# Reshaping a minibinder against an RsbRD N-terminal domain

The surface this binder covers is mostly helical, with hydrophobic side chains lying among charged ones and a loop along one edge. It belongs to the N-terminal domain of the RsbT co-antagonist protein RsbRD from Solibacteraceae. All structures and binding effects described here were inferred by computation, not observed.

Target sequence: MISSKLVHLIESNSDLIIDRVIARIHDDPTTTGPRTLMDFEMRELAQDFLLHLGHWLTGGDEDELKHRAERLGASCFGRDTPLHRAVRALCLLREKMLDFAEEHMLSFSSIELYSEGQLNRRMGHFFDLLTIHLVLGYERALRSAMSEYSVAR

Starting design, an 81-residue minibinder: METLEELARRLIAEGRTRNQVLVELARYAAENPESVTREEASRAVEAVREEYGPEGIGEVVRLLGRFTRPEAYEVFSAAFR

Structure prediction before any mutation:
Amino acid sequence: MISSKLVHLIESNSDLIIDRVIARIHDDPTTTGPRTLMDFEMRELAQDFLLHLGHWLTGGDEDELKHRAERLGASCFGRDTPLHRAVRALCLLREKMLDFAEEHMLSFSSIELYSEGQLNRRMGHFFDLLTIHLVLGYERALRSAMSEYSVAR
Amino acid sequence: METLEELARRLIAEGRTRNQVLVELARYAAENPESVTREEASRAVEAVREEYGPEGIGEVVRLLGRFTRPEAYEVFSAAFR
């Protein structure tokens, strides 16, 4: 069972966690250009996910997350956002969320360690889901663009 | 008789995004595989890199290969490597 205290703490600090992701992206030596920030749509998805973490952990509608990730992927294609940067941002979000959780563990009892392990497993599932559907949305947008002018024009 | 480079520069002048330009170049190459040379593709690649920078071009080209004819893709993608 994942601690409801830890989940609430993450939800209450969603802005802080996202700020850490943005800072890490800024410090990344592979980042180019003066406007290398987290995409607005990525930030909104991340905010909603963290703010409502308890909902997603207790059986929230995964189809909603899939749909939003696919829309984000399509947006990345339309805005020339490199796909690897979008995937990188998701990886960093998972990392900073789990770092935050570790920082706020009050003890390392067997129950606390088990609870953190369950959170880690569930986050793996959700971030895999987000990444897969981000890529699918990007590919779908590319496929649509390839067929666009073959329609009666 | 627009060359691949001329097509790229026209689309750039029209205000298209990098991905829009790359898609159109791929479709041109797929529709005209015998008329697109490695040299011509190379000049178009340079026009795209000059306007938009090099980041992300390879990802799009590799994905485009899933949706273009193999013979045209081989010529086009070699030019974008």

At the outset, the binder's second helix ran from target Phe77 and Asp80 to Ala145, Met146 and Tyr149. Its fourth helix lay against target Leu83, His84, Tyr138, Glu139, Leu142 and Arg143. Each candidate was made from the best design so far and compared with it.

## V23S

V23S was predicted to weaken binding greatly. Binder Val23 had packed against target Ala145 and Met146, and with serine the complex could not be modelled reliably. A hydroxyl is probably costly to bury against such nonpolar neighbours.

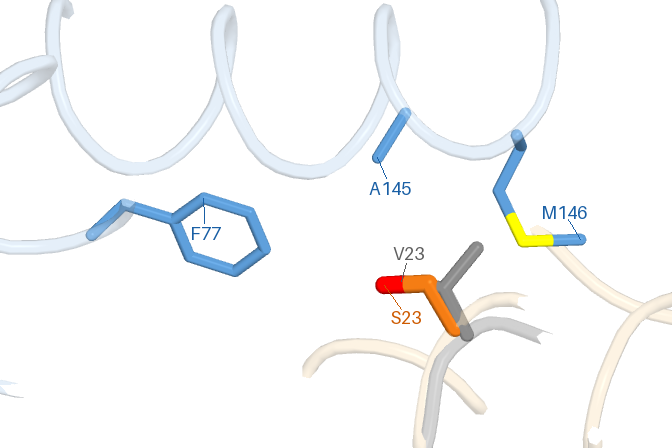
V23S near target Phe77, Ala145 and Met146, with the old side chain gray, the new one orange and target residues blue. Only one of the repeated predictions is pictured each time, with dashes for its possible hydrogen bonds; the discussion ignores those that don't recur across predictions.

## F67Y

With F67Y, predicted affinity stayed about level. Binder Tyr67 rested on target Leu142 and Arg143 just as phenylalanine had, its hydroxyl adding no contact. The substitution was not kept.

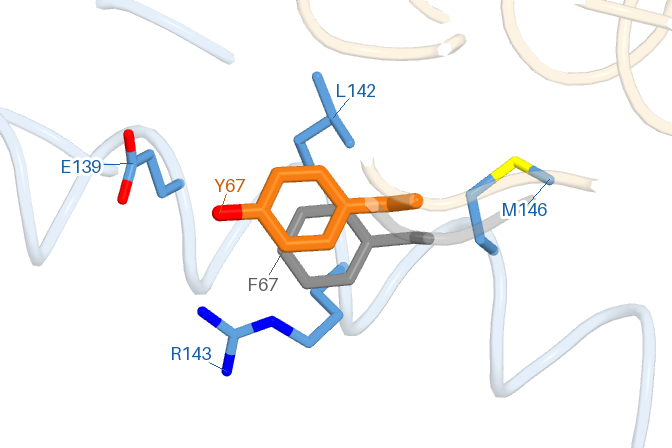
F67Y beside target Glu139, Leu142, Arg143 and Met146.

## R18K and V60K

Modelled with the target, the R18K/V60K candidate seemed a far weaker binder and found no dependable pose. Binder Arg18 had hydrogen-bonded to target Asp80 through its backbone, which lysine could also do. Binder Val60 had grazed target Tyr138 and Leu142, so a buried charge there is the likelier cause, though neither substitution was tried alone.

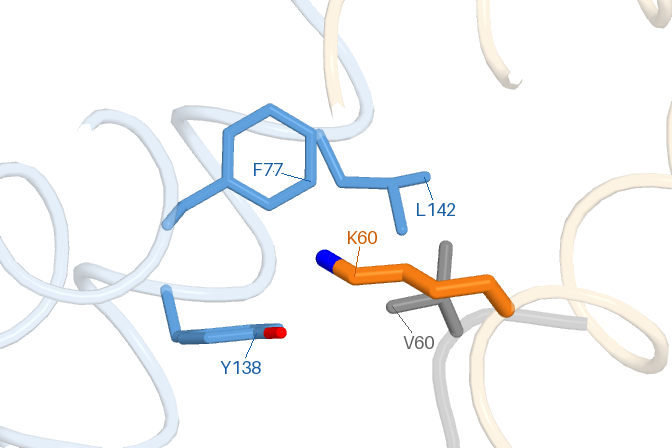
V60K laid onto the earlier design's pose, near target Phe77, Tyr138 and Leu142.

## V61L

V61L brought a predicted gain in affinity and was carried forward. Neither valine nor leucine at this fourth-helix position touched the target consistently, and binder Leu63 lost its contact with target Glu139. The contacts do not explain the gain, though leucine's greater preference for helices may have helped.

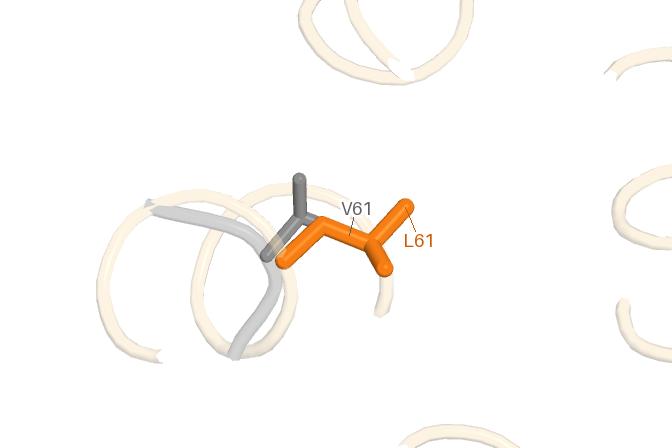
V61L, with no target residue close enough to be drawn.

## V23S with Leu61 in place

On the new background, V23S was predicted to bind far more loosely. Replacing the binder valine that covered target Ala145 and Met146 again left no credible pose.

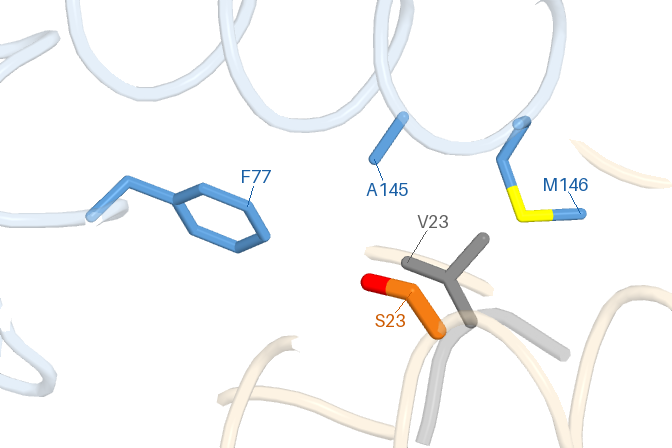
V23S near target Phe77, Ala145 and Met146.

## E24P and R27G

With E24P and R27G, the modelled grip tightened, and both were kept. Binder Glu24 had made no lasting contact, whereas proline's nonpolar ring packed against target Ala145, Glu148 and Tyr149. Binder Arg27 had hydrogen-bonded to the backbone of target Ala145 and Met146, while glycine merely brushed Met146.

The binder also shifted. Its Leu7 reached target Tyr149, Arg16 formed a salt bridge with target Glu148, and Thr17 bonded to the backbone of target Gly78. In exchange, binder Glu55 left target Pro82 and Arg85. Removing the long arginine may have allowed this seating, but the two substitutions cannot be credited separately.

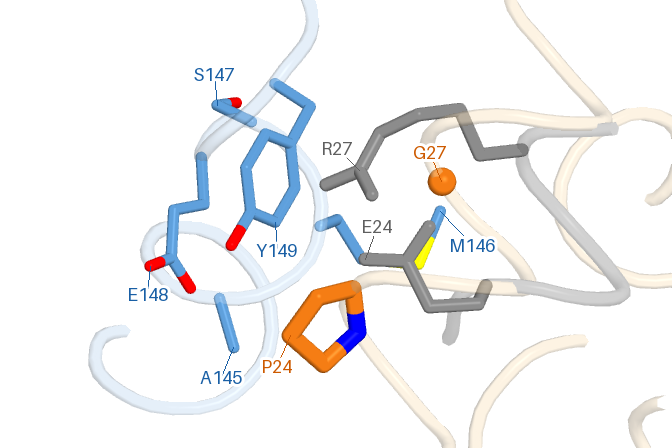
E24P and R27G beside target Ala145, Met146, Glu148 and Tyr149.

## Q20E and F67Y

Together, Q20E and F67Y weakened predicted binding. Binder Gln20 had rested on target Gly78, and glutamate did not. Binder Tyr67 hydrogen-bonded to target Glu139 but gave up phenylalanine's packing on Leu83 and Leu142. The pose moved, breaking the new contacts of binder Leu7, Arg16 and Thr17.

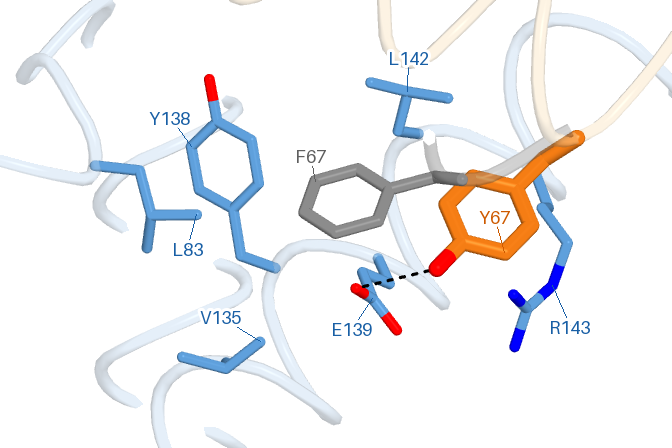
F67Y among target Leu83, Tyr138, Glu139, Leu142 and Arg143.

## V23S and P24A

The affinity of the V23S/P24A candidate was predicted to sink far below that of the best design so far. Binder Ser23 retained target Ala145 and Met146 but lost valine's reach to Phe77 and Leu142. Binder Ala24 kept only target Tyr149 of proline's partners. The second helix thus offered a smaller, more polar face to a largely nonpolar patch.

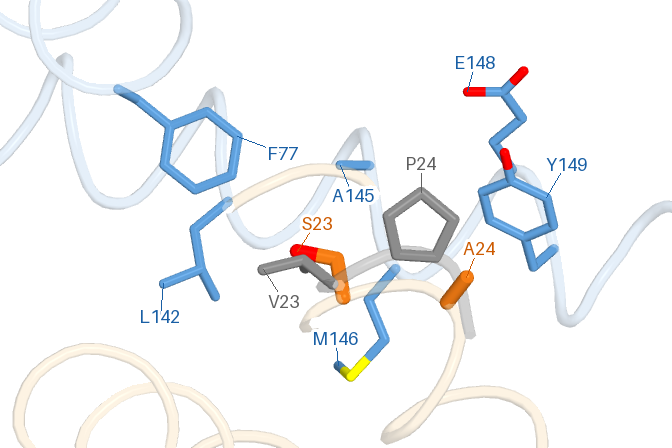
V23S and P24A against target Phe77, Leu142, Ala145, Met146, Glu148 and Tyr149.

## R16K and Q20E

The model made R16K/Q20E look a much weaker binder. Lysine kept the charge of binder Arg16 but not its salt bridge to target Glu148, and binder Glu20 lost touch with target Gly78. The whole binder shifted, so the broken bridge need not reflect lysine's shorter reach.

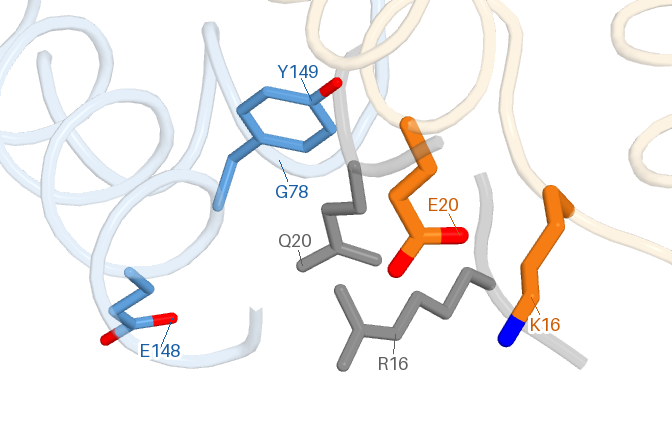
R16K and Q20E near target Gly78, Glu148 and Tyr149.

## Q20E

Q20E alone showed a large loss of predicted affinity. Binder residue 20 again left target Gly78, and the pose shifted, restoring binder Glu55's bridge to target Arg85 at the expense of the Leu7, Arg16 and Thr17 contacts. Glutamine and glutamate are nearly the same size, so charge was the likely problem: a carboxylate is a poor partner for the backbone carbonyls at a helix end.

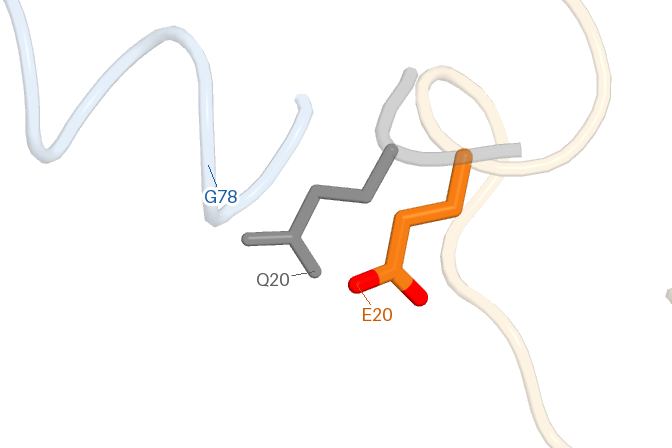
Q20E beside target Gly78.

## L63K

L63K was predicted to be far looser, and no convincing complex emerged. Binder Leu63, in the fourth helix, had packed against target Leu83 and Tyr138. Lysine presumably put a charge where these side chains needed a hydrophobic partner.

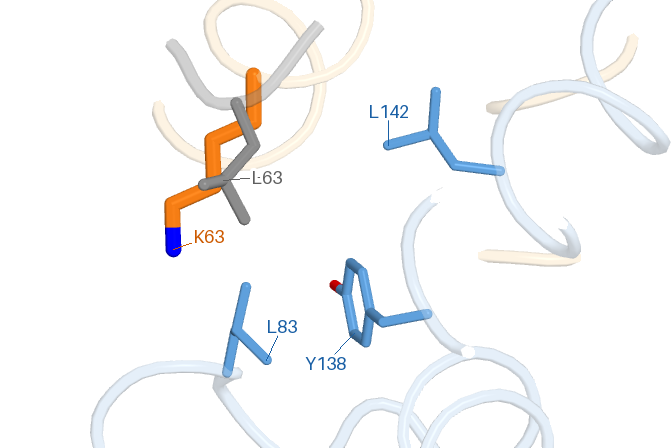
L63K laid onto the earlier design's pose, near target Leu83, Tyr138 and Leu142.

## V23S and L63N

With V23S and L63N, the computed grip loosened. Binder Ser23 touched only target Ala145, and binder Asn63 came away from target Leu83 and Tyr138. Both put polar groups in place of hydrophobic packing. The contacts do not explain why the penalty was milder than with the earlier serine candidates.

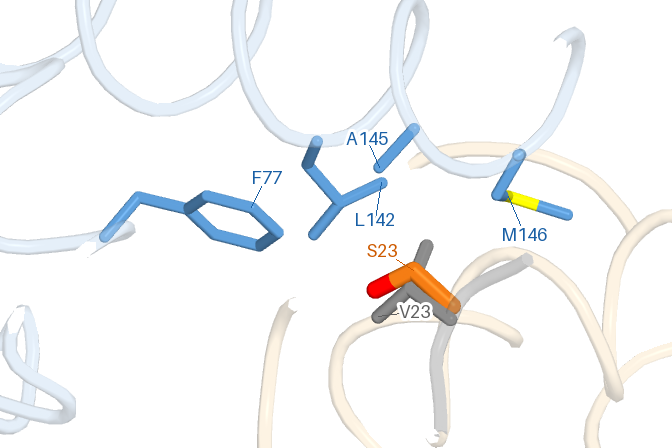
V23S near target Phe77, Leu142, Ala145 and Met146.

## Q20E and P24A

Combining Q20E with P24A weakened predicted binding. Binder Glu20 lost target Gly78, and binder Ala24 held Tyr149 but not Ala145 or Glu148. As with every Glu20 candidate, the pose moved and binder Leu7 and Thr17 lost contacts. Why the pair cost less than Q20E alone is unclear.

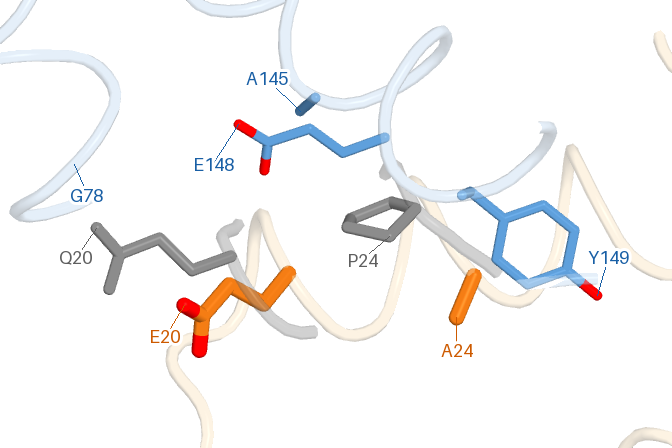
Q20E and P24A beside target Gly78, Ala145, Glu148 and Tyr149.

## V23A and E31P

With V23A and E31P, predicted affinity rose, and both were carried forward. Binder Ala23 kept target Ala145 and Met146 while giving up Phe77 and Leu142. In the loop after the second helix, binder Pro31 dropped glutamate's contact with target Ser150. Elsewhere, binder Arg10 gained a hydrogen bond to target Tyr149.

Proline may have stiffened the loop, but neither substitution was isolated. Since alanine was tolerated, serine's trouble at position 23 probably came from its polarity more than its size.

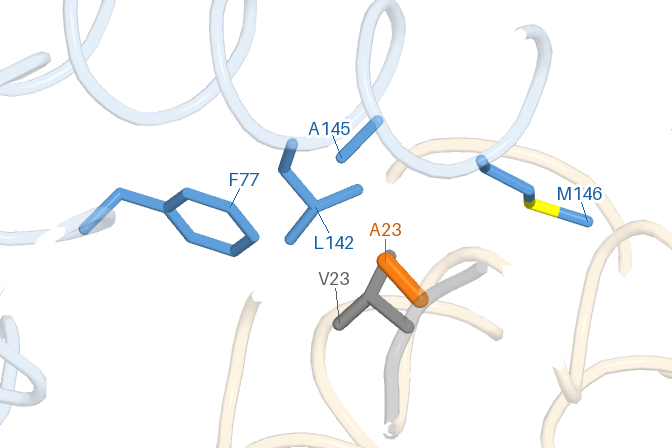
V23A near target Phe77, Leu142, Ala145 and Met146.

## R16F and Y28N

In the modelled complex, R16F/Y28N seemed a far weaker binder. Binder Phe16 could not replace arginine's salt bridge to target Glu148, and binder Asn28 lacked the ring that had lain against target Tyr149 and Arg153. The pose shifted, and binder Leu7 and Arg10 also lost Tyr149.

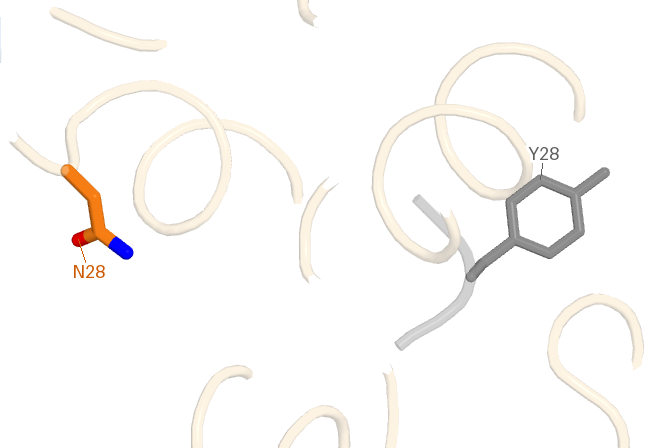
Y28N, with the old binder laid onto the new pose and no target residue close enough to be drawn.

## T17V and E55I

T17V with E55I showed a large predicted loss of affinity and gave no trustworthy pose. Binder Thr17 had hydrogen-bonded to target Asp80 and the Gly78 backbone, and valine has its shape without its hydroxyl. Binder Glu55 had only skimmed target Thr32 and Gly33, which makes the threonine the stronger suspect, though an unproven one.

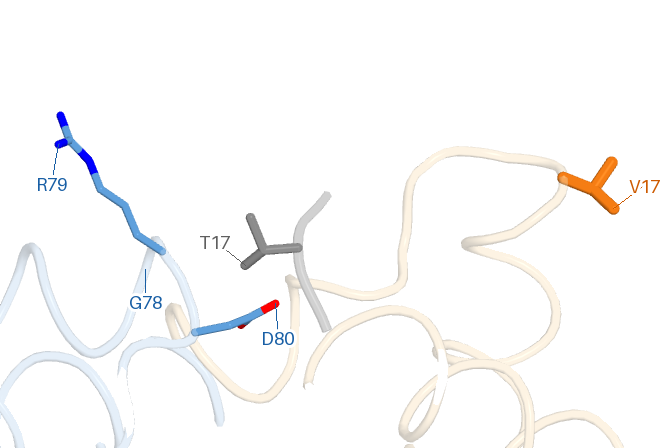
T17V laid onto the earlier design's pose, beside target Gly78, Arg79 and Asp80.

## A26L and Y28Q

The A26L/Y28Q candidate was predicted to bind more loosely. Binder Leu26, like alanine, only grazed target Met146. Binder Gln28 kept target Arg153 but lost Tyr149, as did binder Arg10. Both replacements of Tyr28 thus gave up its aromatic packing, though each came with another substitution.

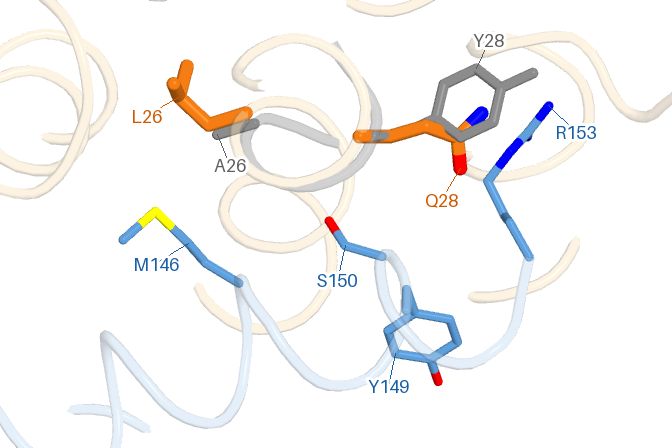
A26L and Y28Q near target Met146, Tyr149, Ser150 and Arg153.

## The final design

The best design overall carried V23A, E24P, R27G, E31P and V61L. It was predicted to bind far better than the starting design, with a confidently modelled interface.

Final sequence: METLEELARRLIAEGRTRNQVLAPLAGYAAPNPESVTREEASRAVEAVREEYGPEGIGEVLRLLGRFTRPEAYEVFSAAFR

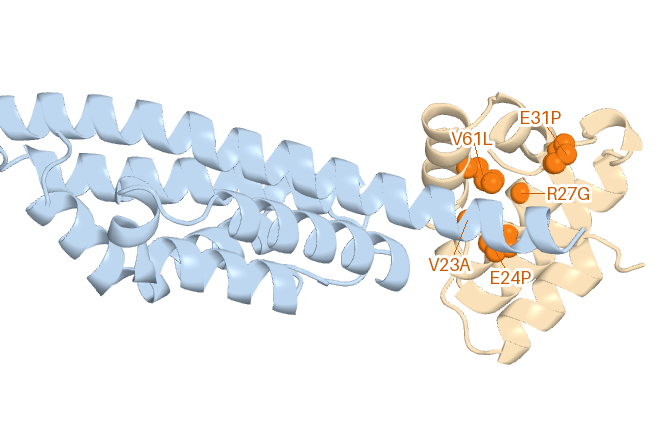
The final complex, with the target pale blue, the binder pale orange and side chains that differ from the start as orange spheres.

## What this target wants

The predictions favor a hydrophobic centre. Binder Leu63, Leu64 and Phe67 covered target Leu83, Tyr138, Leu142 and Met146, while a small nonpolar residue at 23 and proline at 24 sat against target Ala145. Pro24 arrived with Gly27, and Ala23 with Pro31, so each is best kept as a pair, alongside Leu61 away from the interface.

At one edge, the target's Phe77 to Asp80 stretch favored hydrogen bonds from binder Thr17, Asn19 and the Arg18 backbone, with neutral Gln20 against Gly78. At the other, the models paired target Glu148 with binder Arg16, and target Tyr149 with binder Leu7, Arg10 and aromatic Tyr28.

The predictions argue most clearly against serine at binder position 23, glutamate at 20 and lysine at 63. Less certainly, they discourage lysine at 60, asparagine at 63, and losing Arg16, the Thr17 hydroxyl or the Tyr28 ring.